Designing a nanobody against a bacterial nucleotidyltransferase domain

The surface this nanobody covers is a mix of acidic and hydrophobic side chains on helices, bordered by lysine-bearing loops. It belongs to a bacterial polymerase beta nucleotidyltransferase domain-containing protein. Every structure and binding verdict here comes from computation, with no experimental measurement behind it.

The target sequence: MKEKPFILEDLVEDLRIFFQSQGEILFCYLFGSFAYRNFTSKSDIDIAVYLDRKKCRDLFKKRLSLIADLSRDLKKETDVIILNDISSVFFEYVILKEGKLIFERDKEKRIEFEMKVLNQYFDFKPIMERYNQRMLSQKGDL

The starting nanobody: QVQLVESGGGLVQVGGSLRLSCVVSGSDFESYFAGWYRQAPGKRREMVADITTSGRTFYAGSVKGRFTISRDNAKKTSYLQMNNVKPEDTGVYYCRLSRGSAYWGQGTQVTVSS

Backbone model:
Amino acid sequence: MKEKPFILEDLVEDLRIFFQSQGEILFCYLFGSFAYRNFTSKSDIDIAVYLDRKKCRDLFKKRLSLIADLSRDLKKETDVIILNDISSVFFEYVILKEGKLIFERDKEKRIEFEMKVLNQYFDFKPIMERYNQRMLSQKGDL
Amino acid sequence: QVQLVESGGGLVQVGGSLRLSCVVSGSDFESYFAGWYRQAPGKRREMVADITTSGRTFYAGSVKGRFTISRDNAKKTSYLQMNNVKPEDTGVYYCRLSRGSAYWGQGTQVTVSS
């Protein structure tokens, strides 16, 4: 049986249904090619989740189970990242800026997370810009 | 090739019960999310109930406690049991079958009379 091509709005609804069953998930974003509406039949599904640490002690095991369950239920390669322990402020900012919020159980926790990422990003961005300009100025003097 | 046929709609009195069925052909039904959605006149189609591939169920707040979704994978059928119906439950009920893209039935009318 040939698979019907994915439709973004239907995919988002299916993801919402799935994540409602996952009580440990406080909110999640779709990102990557599906979020940018630049996907093909070969595109992977990329999802970022924020977990309730009170309900989930083993983040790695939960990540693997989400990957397995989503890949099975959608019959499409799906990757999951855990926002609680991601170390790249730039990557978190990109997810907030360009990703699509597809599910939230706890709006107050989501706003708190987003504000933290934005604050960290804007504190970090000026430092990197000064470093980059200093390096370029040194090269230009020579 | 995938076909969804709803049945069981009709006229029902306030406080009464009705059972909708959606028979699916042309798919491996058991690997799809199944659901029921409804559309009242002048309103957008809204989720009523969903059931996952593993049998977990979810309901709109307006129907929780009154409606029950179920599935029978051997019969390739999803059911919506509507109990204690209210006038606001009037509308066209559509079954949905989805795995990244949705198939829809043609809909069955439910009319709740006062």

Numbering runs sequentially along each chain, without an antibody scheme. Each candidate mutates the current lead, initially the starting nanobody, and is compared with it.

In CDR3, the binder's Ala102 rests on the target's Asp10 and makes backbone hydrogen bonds to Lys4 and Asp10. Does Ala102Pro retain less affinity than the current lead?

Result: Yes, far less is predicted, and no reliable binding pose emerges. Proline lacks a backbone NH and restricts the loop, which may be costly in this setting.

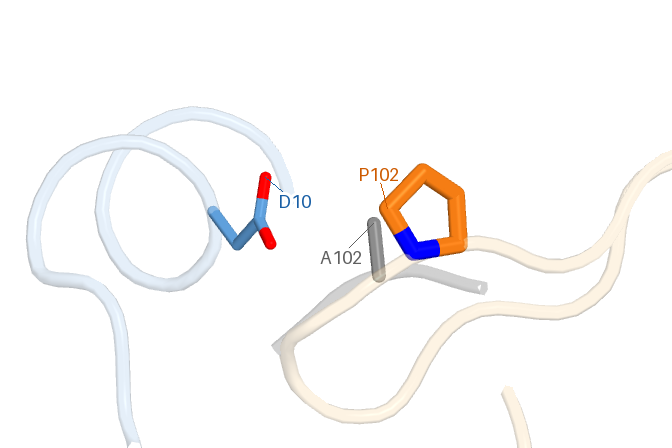
Ala102Pro beside the target's Asp10, with the old side chain gray, the new one orange and target residues blue. These views use one predicted model apiece and draw its polar contacts as dashes; the discussion ignores those that don't recur across predictions.

Next comes Thr52Ile/Phe58Tyr/Ser101Ile. In CDR2, Thr52 grazes the target's Ile17 and Phe58 lies against Gln20 and Ser21. In CDR3, Ser101 touches the target's Lys4, Phe6 and Ile7 and hydrogen-bonds to the Pro5 backbone. How should this candidate rank?

Result: Far below the lead in predicted binding, with no dependable pose. Isoleucine cannot make serine's side-chain hydrogen bond, but any of the mutations could be responsible.

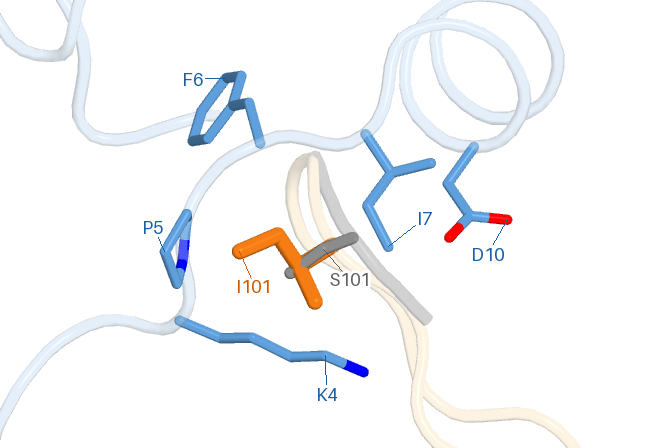
Ser101Ile overlaid on the earlier pose, near the target's Lys4, Pro5, Phe6 and Ile7.

Ser27Asp/Arg96Asp/Arg99Tyr changes a CDR1 serine with no steady contact and two CDR3 arginines. Arg96 forms salt bridges with the target's Asp10 and Asp14, while Arg99 pairs with Glu3 and lies along Asp73, Leu74 and Lys75. Should this candidate be a priority?

Result: No, predicted binding falls sharply and the pose becomes uncertain. Putting aspartate where arginine faces an acidic patch plausibly turns attraction into repulsion.

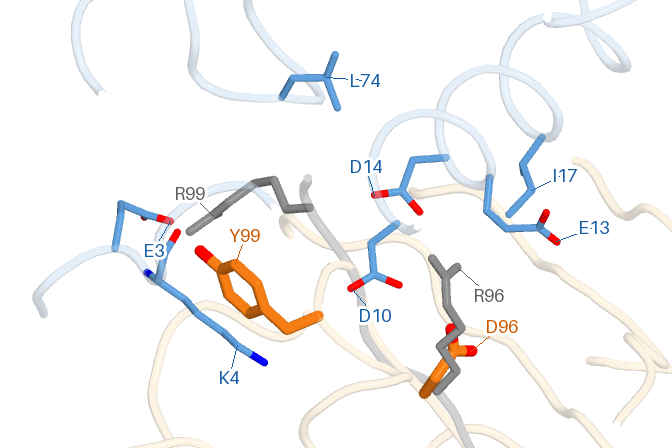
Arg96Asp and Arg99Tyr overlaid on the earlier pose, with the target's Glu3, Asp10, Asp14 and Leu74.

Phe58Val/Gly100Arg shrinks the side chain over the target's Gln20 and Ser21 and replaces a CDR3 glycine whose backbone hydrogen-bonds to Ile7 and Asp14. How does it stack up?

Result: Ahead in predicted binding, so it becomes the current lead. Val58 keeps the old contacts and adds the target's Ile17. Arg100 forms a salt bridge with the target's Glu3, lies against Phe6, Leu74 and Lys76, and hydrogen-bonds to the Leu74 and Lys75 backbones. These gains may outweigh a lost salt bridge between the binder's Asp28 and the target's Lys75, though neither mutation can be credited alone.

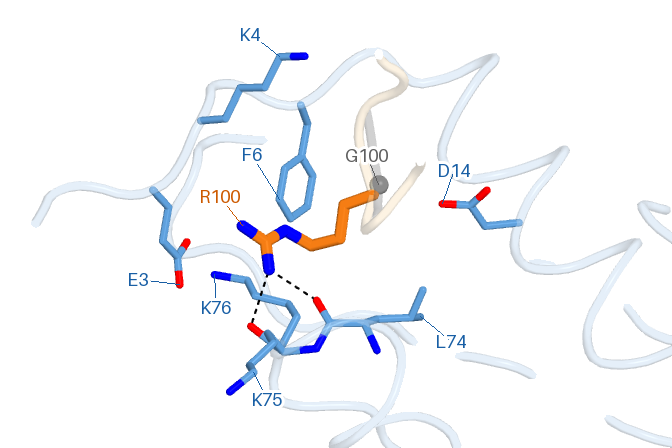
Gly100Arg among the target's Glu3, Phe6, Leu74, Lys75 and Lys76.

In CDR2, Thr53 hydrogen-bonds to the target's Asp73, and Arg56 to the backbone of Ser21. Does Thr53Ser/Arg56Asp retain less affinity?

Result: Yes, the prediction is much weaker, with no convincing pose. Serine keeps a hydroxyl, so suspicion leans toward aspartate, which cannot donate arginine's hydrogen bond.

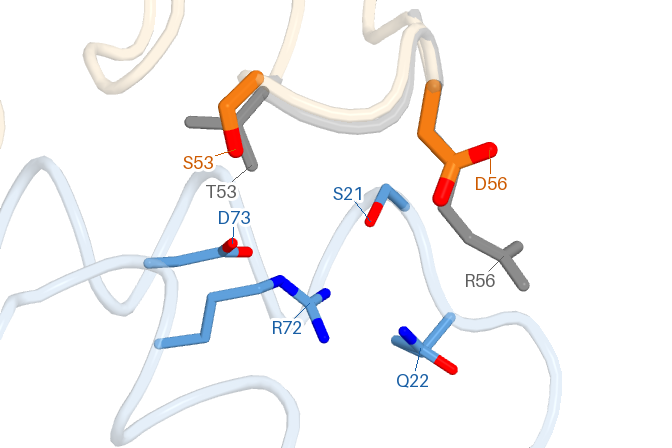
Thr53Ser and Arg56Asp overlaid on the earlier pose, near the target's Ser21 and Asp73.

Ser98Thr/Ser101Phe alters two CDR3 serines. The first hydrogen-bonds to the target's Asp14, and the second touches Lys4 and bonds to the Pro5 backbone. Where should it rank?

Result: Far below the lead in modelled binding, and without a trustworthy pose. Both replacements add bulk, which this part of the loop may have no room for.

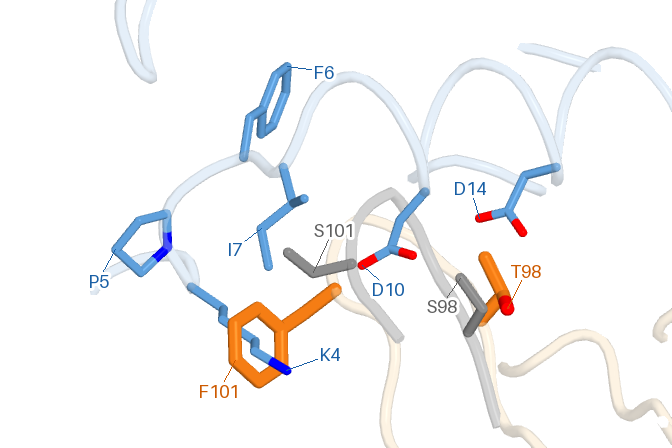
Ser98Thr and Ser101Phe overlaid on the earlier pose, with the target's Lys4, Pro5 and Asp14.

Ser31 in CDR1 only brushes the target's Asp73 and Lys75, while Tyr103 in CDR3 leans on Lys4. Is Ser31Lys/Tyr103Ile worth prioritizing?

Result: No, expected binding drops steeply and no clear pose is found. A new lysine near the target's Lys75 could be unfavorable, but these modest contacts do not readily explain so large a loss.

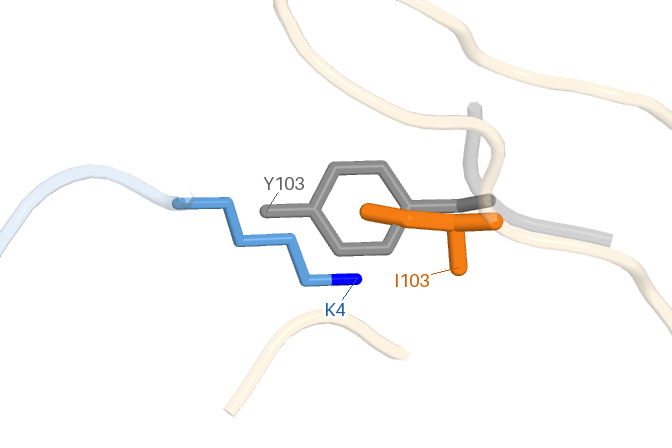
Tyr103Ile beside the target's Lys4.

Ala102Pro now enters the lead carrying Val58 and Arg100, where the alanine still bonds to the target's Lys4 and Asp10 through its backbone. How does it stack up here?

Result: Far behind in predicted binding. Pro102 scarcely reaches the target's Lys4, and the Asp10 contact is gone. The binder's Arg56 gains a salt bridge to the target's Asp69, but Phe33 loses the target's Phe18 and framework Tyr37 loses its bond to Glu13, suggesting that the whole nanobody shifts.

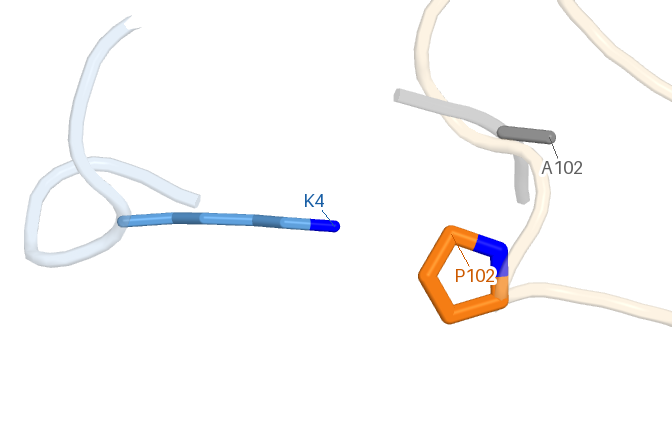
Ala102Pro near the target's Lys4, with the old binder overlaid on the new pose.

The binder's Val58 sits against the target's Ile17, Gln20 and Ser21. Does Val58Asn retain less affinity?

Result: Yes, much less is predicted, and the pose is unreliable. A polar amide is probably a poor substitute for a nonpolar side chain beside the target's Ile17.

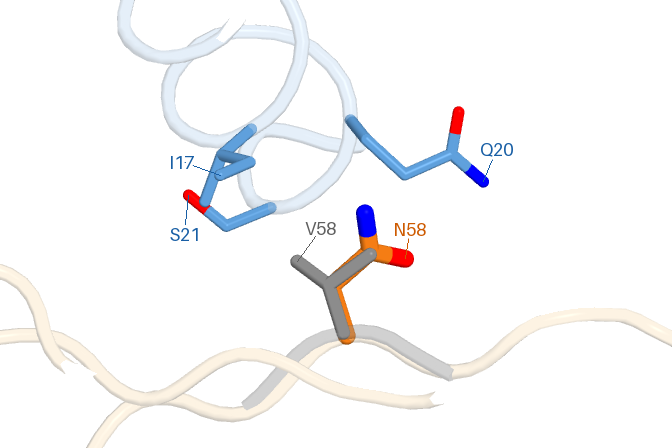
Val58Asn overlaid on the earlier pose, by the target's Ile17, Gln20 and Ser21.

Phe33 in CDR1 nestles among the target's Asp14, Ile17, Phe18 and Asp73. Asp50 in CDR2 also touches Ile17, and Ser98 hydrogen-bonds to Asp14. How should Phe33Arg/Asp50Ser/Ser98Pro rank?

Result: Far below the lead in computed binding, with no credible pose. Losing both the aromatic ring and the Ser98 hydroxyl could undermine the center of the interface.

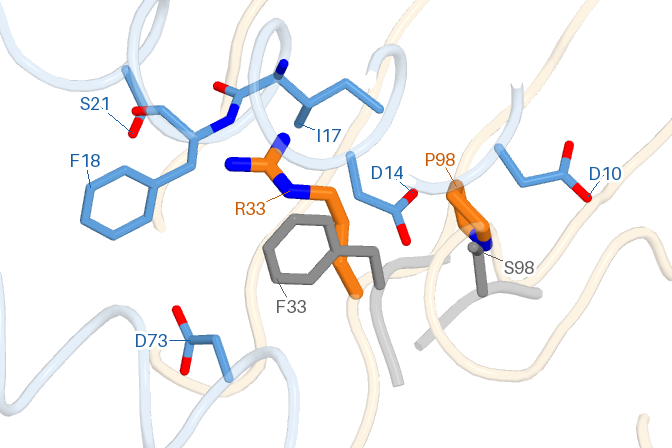
Phe33Arg and Ser98Pro overlaid on the earlier pose, with the target's Asp14, Ile17, Phe18 and Asp73.

Arg56Tyr/Arg100Gly/Ala102Pro replaces the arginine on the target's Ser21, the arginine spanning Glu3, Phe6 and Leu74 to Lys76, and the alanine bonded to Lys4 and Asp10. Should it be prioritized?

Result: Yes, predicted binding rises, and this becomes the current lead. Tyr56 covers the target's Gln20 and Ser21 and hydrogen-bonds to the Gln20 backbone. Gly100 keeps only the backbone bond to Asp14, while Pro102 rests on Asp10 and bonds to Lys4. The binder's Arg99 gains a bond to the target's Arg72 backbone, though Arg96 loses its Asp10 salt bridge.

Proline alone fared badly with either glycine or arginine at position 100, so restoring glycine is not the whole explanation. Its effect seems to depend on the combination, perhaps on how Tyr56 and Val58 seat the nanobody.

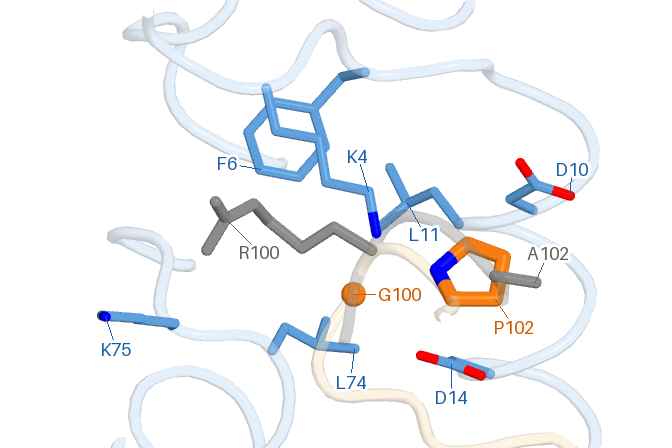
Arg100Gly and Ala102Pro with the target's Lys4, Asp10, Asp14 and Leu74.

The binder's Asp50 lies against the target's Ile17. How does Asp50Asn stack up?

Result: Ahead in predicted binding, and it takes over as the current lead. Asn50 makes the same contact, so the contacts alone do not explain the gain. A neutral group of similar shape may be easier to bury beside isoleucine on an acidic helix.

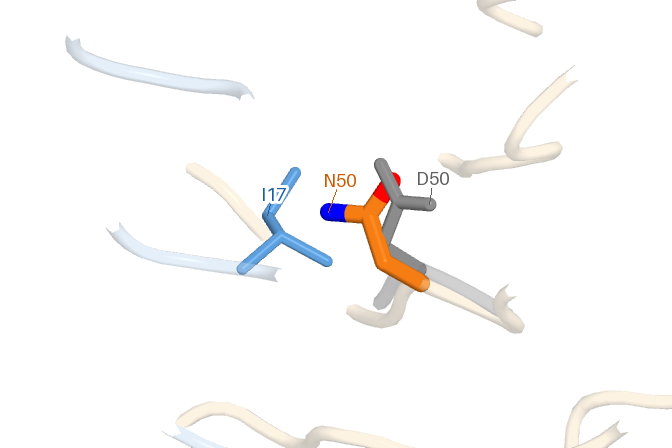
Asp50Asn beside the target's Ile17.

Asn50Val/Thr53His/Gly100His changes residues that respectively touch the target's Ile17, hydrogen-bond to Asp73 and make a backbone bond to Asp14. Does it retain less affinity?

Result: Yes, far less is expected, and no firm pose emerges. The histidines may fit poorly, although the earlier lead with Arg100 shows that size alone is no barrier at that position.

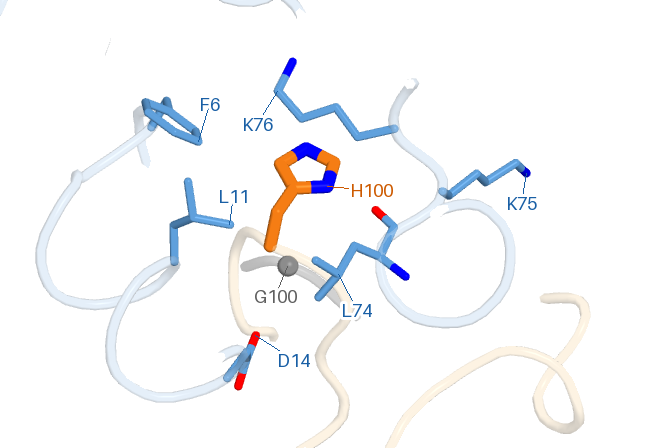
Gly100His near the target's Phe6, Asp14, Leu74 and Lys75.

Phe33Asn changes only the ring seated among the target's Asp14, Ile17, Phe18 and Asp73. Where should it rank?

Result: Far below the lead in predicted binding. Asn33 just skims Asp14 and Ile17, and the binder's Thr53 loses its bond to the target's Asp73. The ring probably fills a partly hydrophobic site that a small amide cannot.

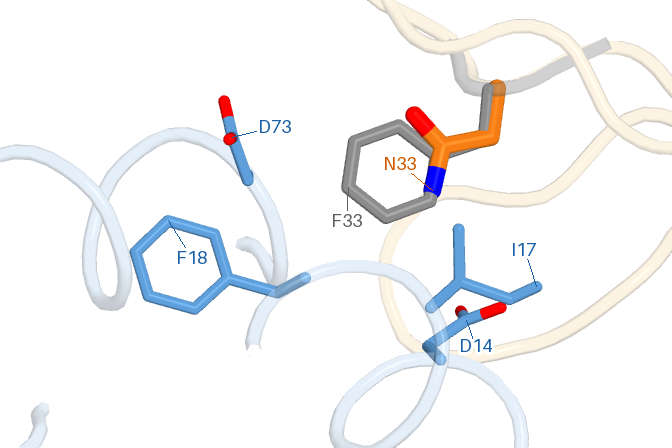
Phe33Asn with the target's Asp14, Ile17, Phe18 and Asp73.

Val58 now touches the target's Gln20, and Tyr103 still leans on Lys4. Does Val58Leu/Tyr103Glu deserve priority?

Result: Not particularly, since predicted binding is about the same, and the lead stays. Leu58 adds contact with the target's Ile17, and Glu103 forms a salt bridge with Lys4. An exposed ion pair may add little, or the mutations may offset each other.

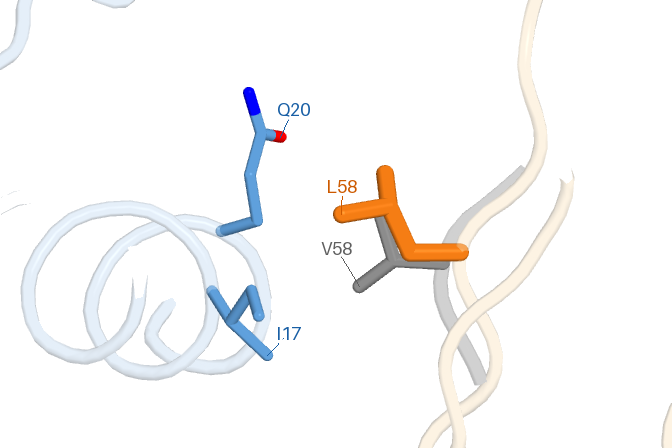
Val58Leu beside the target's Ile17 and Gln20.

Phe33Arg/Thr52His/Ser101Gly replaces the ring on the target's Ile17 and Phe18, a threonine that grazes Ile17, and a serine whose backbone now bonds to Lys4. How does it stack up?

Result: Far behind in modelled binding, with the pose unresolved. Loss of the ring is a likely contributor, given the Phe33Asn result.

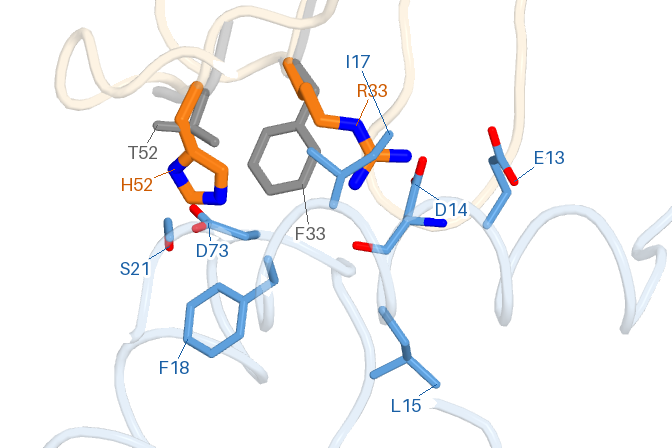
Phe33Arg and Thr52His overlaid on the earlier pose, near the target's Asp14, Ile17 and Phe18.

Phe33Trp/Tyr56Leu/Gly100Ala enlarges that same ring, replaces the tyrosine on the target's Gln20 and Ser21, and adds a methyl to the glycine bonded to Asp14. Does it retain less affinity?

Result: Yes, much less is predicted. Trp33 keeps the ring's contacts and adds a hydrogen bond to the target's Asp73, and Ala100 picks up Leu74. Leu56, however, touches only Ser21. Losing its position's hold on Gln20 may matter, but the contacts do not fully explain the drop.

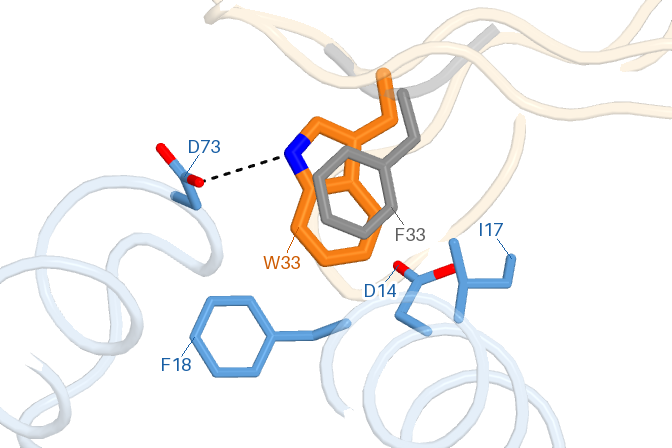
Phe33Trp among the target's Asp14, Ile17, Phe18 and Asp73.

The best design overall carries Asp50Asn/Arg56Tyr/Phe58Val/Ala102Pro. It is predicted to bind far better than the starting nanobody, with a confidently modelled interface.

The final sequence: QVQLVESGGGLVQVGGSLRLSCVVSGSDFESYFAGWYRQAPGKRREMVANITTSGYTVYAGSVKGRFTISRDNAKKTSYLQMNNVKPEDTGVYYCRLSRGSPYWGQGTQVTVSS

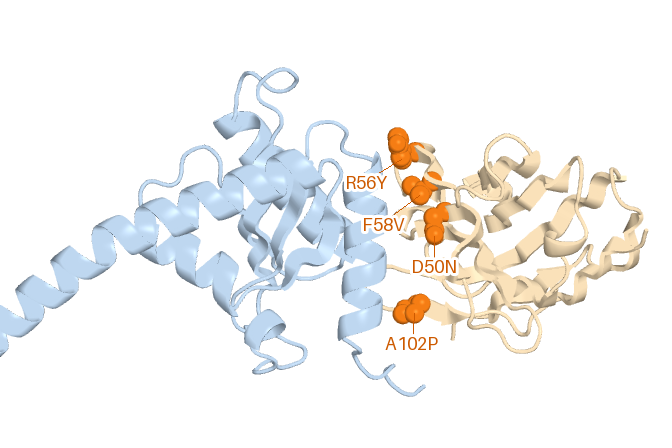
The final complex, with the target pale blue, the binder pale orange and side chains that differ from the start as orange spheres.

The predictions favor a binder with phenylalanine at position 33, over the target's Ile17 and Phe18, and polar partners for the surrounding acids. Arg96, Ser98 and the Gly100 backbone engage the target's Asp14, Tyr37 bonds to Glu13, and Thr53 bonds to Asp73. Arg99 lies along the target's Arg72 to Lys75. Most of these were tested only in combination, and Tyr37 not at all.

In CDR2, the predictions favor neutral asparagine over aspartate at 50 and a nonpolar side chain at 58, with tyrosine at 56 as part of the best combination. Near the target's Lys4, they support a small serine at 101 and allow some latitude at 103, while proline at 102 is favored only alongside Tyr56, Val58 and Gly100. They argue against asparagine at 33 or 58 and, more tentatively, against aspartate at 56 or 96 and bulky side chains at 101.